The binder, a nanobody, covers a patch of short helices, strands and loops on an HTH LytTR-type domain-containing protein from Bacteroidota, where charged side chains lie among hydrophobic ones. All structures and binding outcomes here are computed predictions, and none has been measured in an experiment.

Target sequence: METIKYIDNCPQVHVGSRKYLAPDEILHLESDLNYTQILLSNGKKILSSTTLKIIENRLMPFKNFVRINRQSVVNLDLVEKIEDQTLFLPGERKIIFSRRREKAWRNR

Starting nanobody: QWQLVESGGGLVQAGGSLRLSCTASGFTVSTYTMGWYRQTAGNEREWVAFILRSGGTTYADSVKGRFTISRDNAKNTVYLQMNSLKPEDTAVYYCAAKNFGEPEFSWGQGTPVTVSS

Here is the predicted structure of the unmutated complex.
Amino acid sequence: METIKYIDNCPQVHVGSRKYLAPDEILHLESDLNYTQILLSNGKKILSSTTLKIIENRLMPFKNFVRINRQSVVNLDLVEKIEDQTLFLPGERKIIFSRRREKAWRNR
Amino acid sequence: QWQLVESGGGLVQAGGSLRLSCTASGFTVSTYTMGWYRQTAGNEREWVAFILRSGGTTYADSVKGRFTISRDNAKNTVYLQMNSLKPEDTAVYYCAAKNFGEPEFSWGQGTPVTVSS
């Protein structure tokens, strides 16, 4: 089974639970024990049986996903702004960088 | 060098329609996430809709079924078709583009929309 496939030149990433998602549909991924909660750009949530680390590794080629703390990976293309350690997401959502990861991101 | 110019705002009666336009220069609208936000006095900007690089569209619950975002790549323009307008849709509407690698969206100057009852 391919971890990344293309439909009409649009990449689709296997996110577990027999689902493929376009990277730009994914807003935020959050670890939930051995599962991953995937928040989509339309506000809907999907639960996957695949761990956050595995999905993060599959998203690496797209370069817009950043691990911001132990429990969260975010799509920077959909982040409204970043102030200090706080990322502001659509729908009035806020997520916090760990200090170490925020420092590393600012130095890239 | 990136510029976003909105147009098409105005005064309209409740139940009416408007089409907003956002013409971009300095970049190609199909290569970035584009969107519309709106703002009322004293409040933060509220997300309305995105059109993604893939062409997929997403909408805030408050406008779903009434508003449609689209793009015309030949004109380098993104549209927001607003139908069944309500007084609570009254706001300044801003076009937004996500500049790759930047921490913030790029914004237009806004186009005001007033929906009278």

Residues are numbered sequentially along each chain, without an antibody numbering scheme.

What does P103L do in CDR3? The binder's Pro103 only grazes the target strand from Val79 to Ile82. Predicted binding is improved, and the edit is carried forward. The nanobody shifts, and Leu103 settles against the target's Leu76, Ile82, Phe97, Trp105 and Arg106, probably filling a largely hydrophobic site that proline hardly reaches. In the binder's framework, Glu44 gains a salt bridge to target Lys81 but nears the like-charged Glu83, while Tyr37 moves its hydrogen bond from target Glu80's side chain to its backbone.

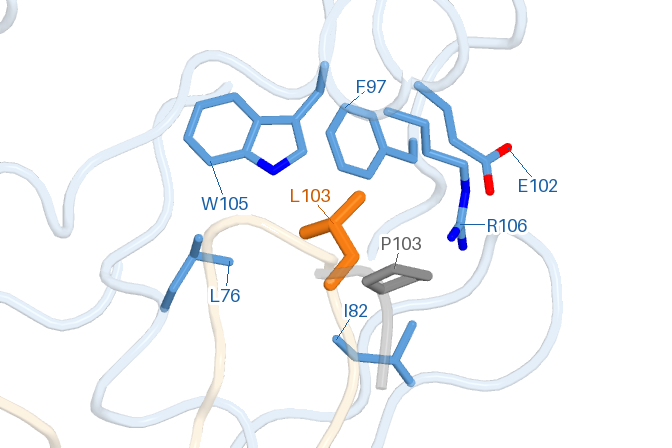
P103L, with the old binder overlaid on the new pose, shows the old side chain in gray, the new in orange, and target residues including Leu76, Ile82 and Trp105 in blue. Dashes in these pictures mark polar contacts in a single prediction; only those that persist from model to model count as bonds in the text.

How does T58S fare in CDR2? The binder's Thr58 has no lasting contact with the target in the running best. The variant is predicted to bind more weakly, so threonine stays. No reliable binding position emerges, and the contacts do not explain the loss.

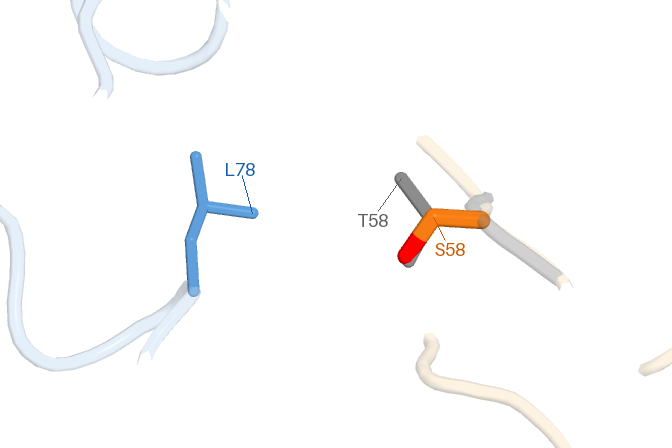
T58S is overlaid on the earlier pose, with target Leu78.

What follows from R53S, also in CDR2? The binder's Arg53 forms a salt bridge with target Asp77 and hydrogen bonds to the target's Asn64 and Phe62 backbone. Predicted binding is reduced, and the edit is dropped. The variant's placement is uncertain, but serine is uncharged and probably too short to keep those links.

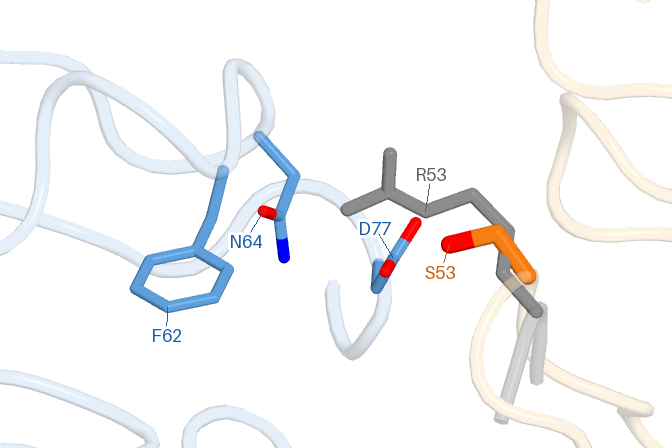
R53S appears with target Phe62, Asn64 and Asp77.

What happens when L103K brings in a positive charge? The binder's Leu103 rests in the site around target Ile82 and Trp105. The edit is predicted to be severely damaging, and leucine stays. The complex cannot be modelled with confidence, plausibly because burying a charge among hydrophobic groups is costly.

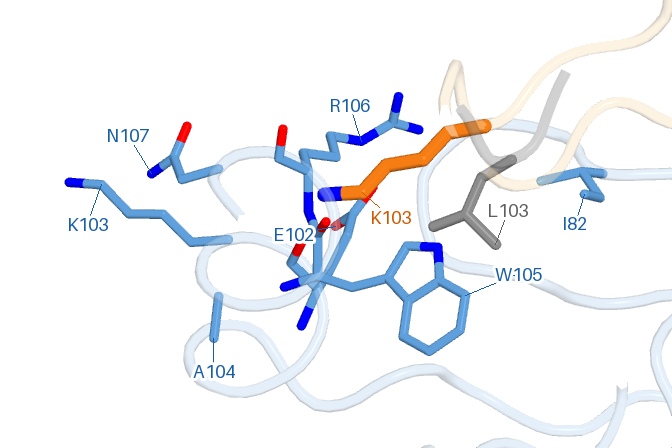
L103K is overlaid on the earlier pose, with target residues including Ile82, Trp105 and Arg106.

What comes of K98A in CDR3? The binder's Lys98 lies against target Asp77 and hydrogen bonds to the target backbone at Leu76, Asp77 and Val79. Predicted binding is greatly reduced, so lysine is kept. No dependable pose results. Lysine's amino group likely anchors the loop to backbone carbonyls, which alanine's methyl cannot do.

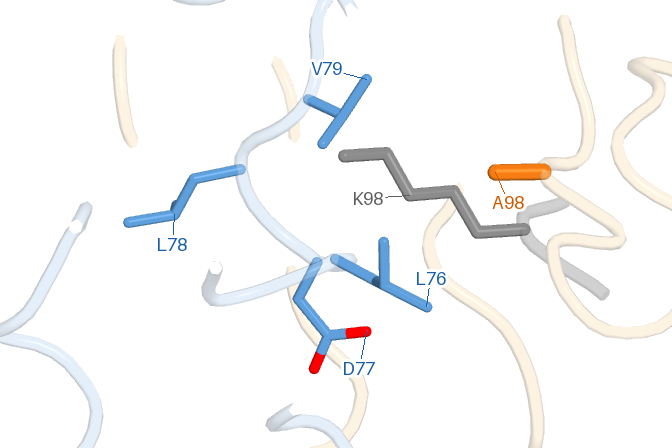
K98A is shown with target Leu76, Asp77, Leu78 and Val79.

How does an aromatic ring do in R53Y? The binder's Arg53 still links to target Phe62, Asn64 and Asp77. This variant is predicted to bind far more weakly and is set aside. Its position is unresolved, but tyrosine cannot form the salt bridge, and its rigid ring may fit poorly.

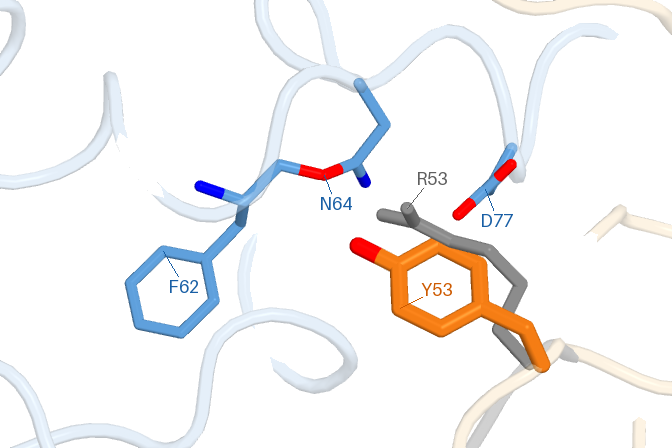
R53Y is overlaid on the earlier pose, with target Phe62, Asn64 and Asp77.

What does adding a side chain with G56I do? The binder's Gly56, in CDR2, makes no consistent contact with the target. Predicted binding is greatly improved, and the edit joins P103L in the running best. Ile56 lies against target Asp24 and Glu25, while binder Ser54 gains packing against that same aspartate and binder Leu103 reaches target Leu87. Isoleucine probably covers the nonpolar parts of the two acidic residues, and replacing a flexible glycine may also steady the loop.

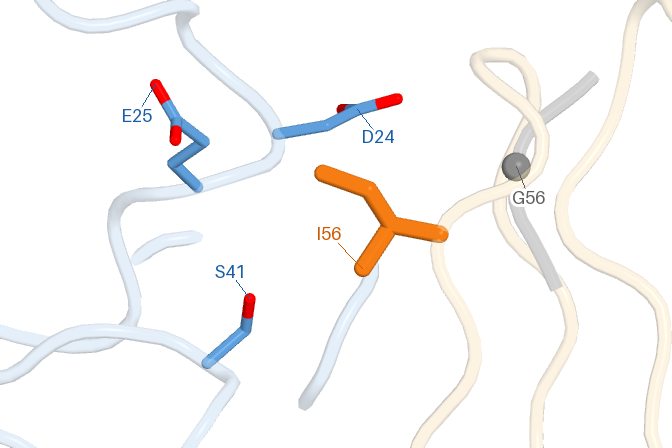
G56I appears with target Asp24, Glu25 and Ser41.

How does R53Y fare with Ile56 in place? The binder's Arg53 now makes only its salt bridge to target Asp77. The edit is again predicted to be highly damaging and is dropped. Once more no clear pose emerges, suggesting that the added packing nearby cannot stand in for arginine.

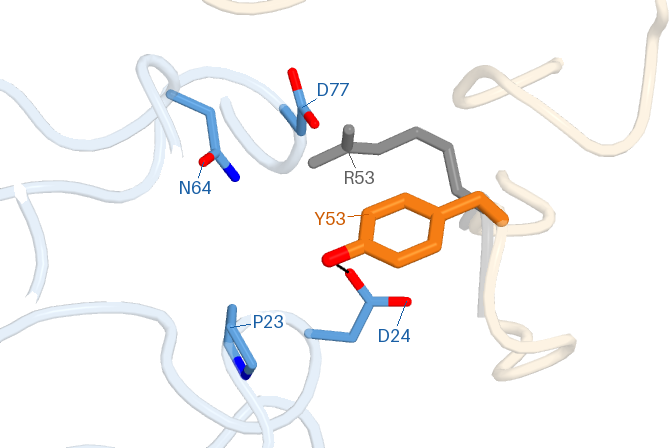
R53Y is shown with target Pro23, Asp24, Asn64 and Asp77.

What about a small, branched residue there, as in R53T? The arginine being replaced pairs with target Asp77. Predicted binding is sharply reduced, and Arg53 remains. The variant has no trustworthy placement; like serine, threonine presumably lacks the reach and charge for that pairing.

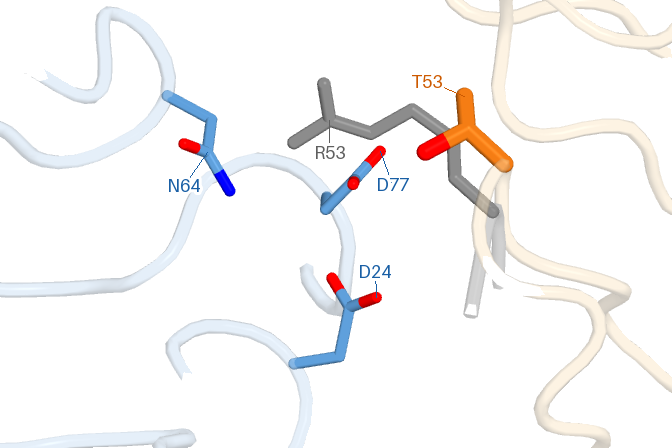
R53T appears with target Asp24, Asn64 and Asp77.

What is the effect of F100T in CDR3? The binder's Phe100 leans on the target's loop residues Lys63 and Asn64. The variant is predicted to bind more tightly and becomes the running best. Thr100 touches the same residues, so the contacts alone do not explain the gain. A small polar side chain may suit this polar loop better than a large hydrophobic ring.

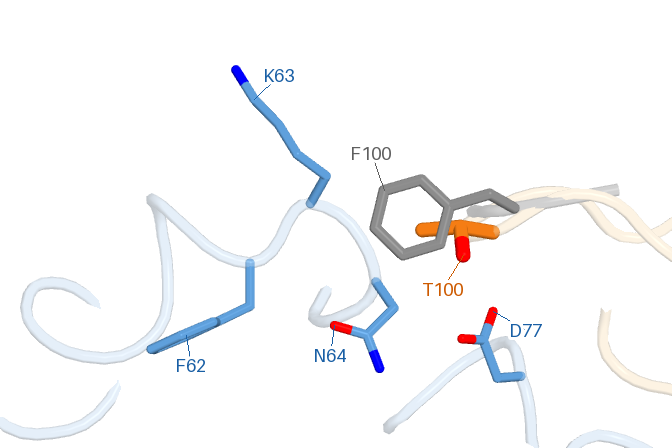
F100T is shown with target Phe62, Lys63, Asn64 and Asp77.

What does E102Y do further along CDR3? The binder's Glu102 forms a salt bridge with target Arg108. Predicted binding is reduced, so glutamate stays. Tyr102 merely brushes target Trp105 and Arg108. Binder Thr33 and Thr100 gain hydrogen bonds to target Asp77, while binder Gly101 loses its own. The ring seems to offer too little packing to repay the lost charge pair.

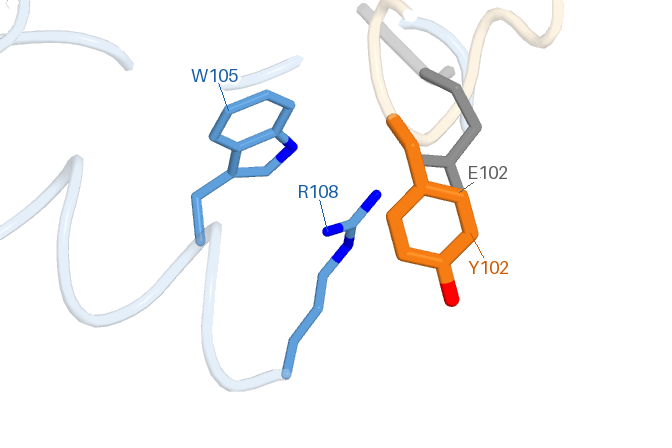
E102Y appears with target Trp105 and Arg108.

How does a neutral, polar side chain do in L103N? The binder's Leu103 now nestles among target Val79, Ile82, Leu87 and Trp105. The edit is predicted to be strongly damaging and is not kept. Of those partners, Asn103 retains only Ile82. Since asparagine is close to leucine in shape, the site likely needs hydrophobic character.

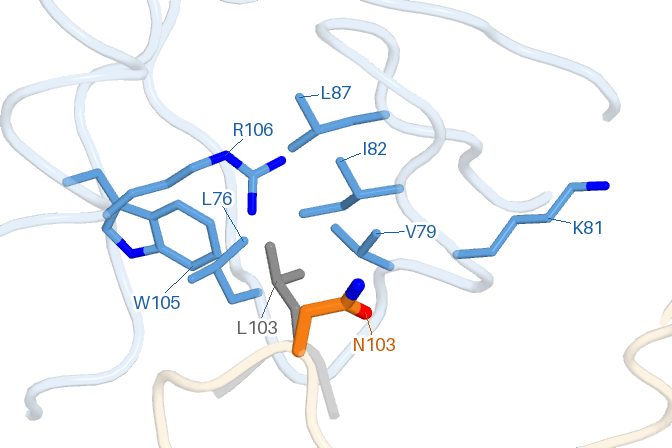
L103N is shown with target residues including Val79, Ile82, Leu87 and Trp105.

What happens with F50L in CDR2? The binder's Phe50 spans target Leu78, Val79 and Glu80. The variant is predicted to bind much more weakly, and phenylalanine stays. Leu50 reaches only target Leu78, and the binder's Ser54, Ile56 and Lys98 lose contacts, although its Gly101 and Leu103 gain some. The broad ring probably both covers this stretch and helps seat CDR2.

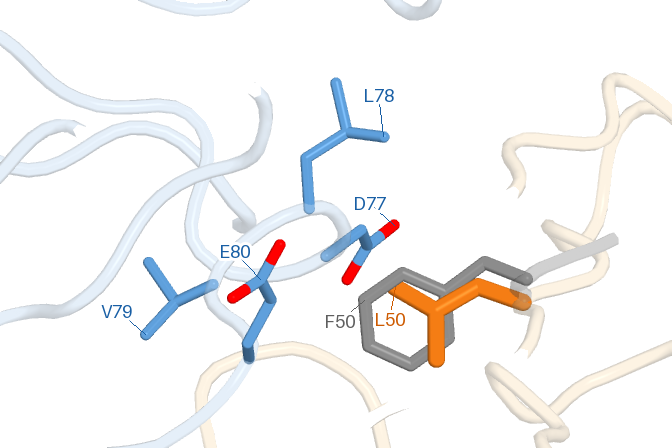
F50L appears with target Asp77, Leu78, Val79 and Glu80.

What does reversing a charge with R53E do? The binder's Arg53 is still paired with target Asp77. Predicted binding is reduced, and the running best stands. Glu53 finds no stable partner, and binder Ser54 loses its backbone hydrogen bond to target Asp24. The missing salt bridge is again a likely cause, though tyrosine and threonine cost more in earlier designs, so charge is probably only part of the explanation.

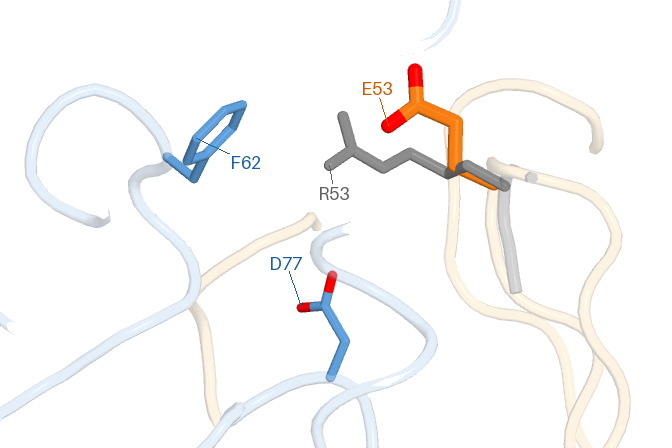
R53E is shown with target Phe62 and Asp77.

How does a negative charge fare in L103E? The binder's Leu103 sits against target Val79, Ile82, Leu87 and Trp105. Predicted binding is greatly reduced, so leucine is retained. Glu103 keeps the target's Ile82 and Trp105 and forms a salt bridge with its Arg106, but loses Val79 and Leu87. The new pair apparently cannot offset placing a charge in a hydrophobic site.

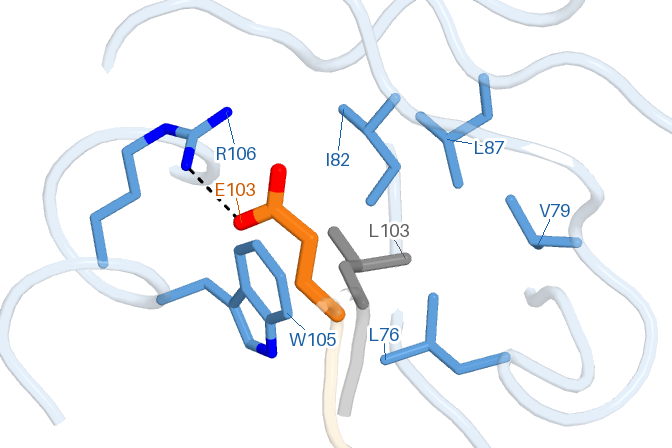
L103E appears with target residues including Ile82, Trp105 and Arg106.

What does moving a branch point with L52I do? The binder's Leu52, in CDR2, touches target Asp24 and Leu78. Predicted binding is essentially unchanged, and the running best keeps leucine. Ile52 holds both partners and adds target Asp77. Elsewhere, binder Thr33, Arg53 and Thr100 gain hydrogen bonds, while Ser54 loses one and Thr100 leaves target Lys63. These changes may roughly cancel.

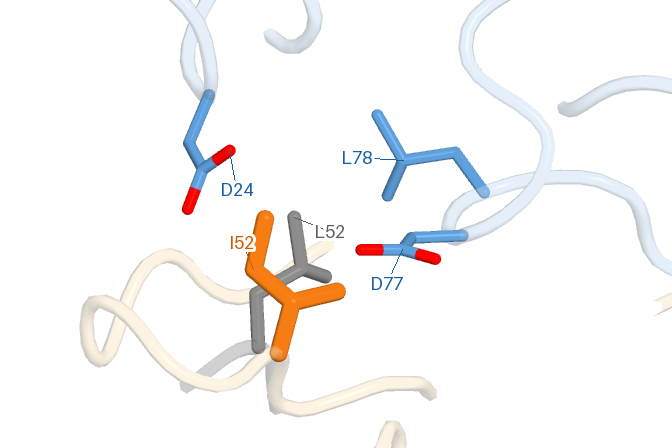
L52I is shown with target Asp24, Asp77 and Leu78.

Which design is best overall? It carries G56I+F100T+P103L, has a confidently modelled interface, and is predicted to bind far more tightly than the starting nanobody.

Its sequence: QWQLVESGGGLVQAGGSLRLSCTASGFTVSTYTMGWYRQTAGNEREWVAFILRSGITTYADSVKGRFTISRDNAKNTVYLQMNSLKPEDTAVYYCAAKNTGELEFSWGQGTPVTVSS

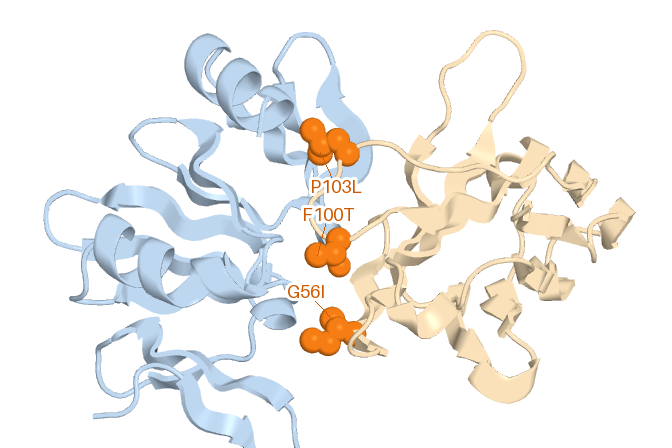
The whole final complex shows the target in pale blue and the binder in pale orange, with the side chains changed by G56I+F100T+P103L as orange spheres.

What does this target want from a binder? In CDR3, the predictions favor a hydrophobic leucine at 103 for the site around target Ile82 and Trp105, and a lysine at 98 to bond with the target backbone. They also prefer threonine to phenylalanine at 100, and a glutamate at 102 facing target Arg108.

In CDR2, they favor an aromatic ring at 50 over target Leu78 to Glu80, an arginine at 53 for target Asp77, and an isoleucine at 56 against target Asp24 and Glu25. Either leucine or isoleucine is predicted to be tolerated at 52. The binder's Tyr37, Glu44, Trp47 and Ser54 also line the modelled interface, though no trial tests them.

The predictions argue against polar or charged residues at binder position 103, against trimming Lys98, Phe50 or Thr58, and against giving up the salt bridges made by Arg53 and Glu102.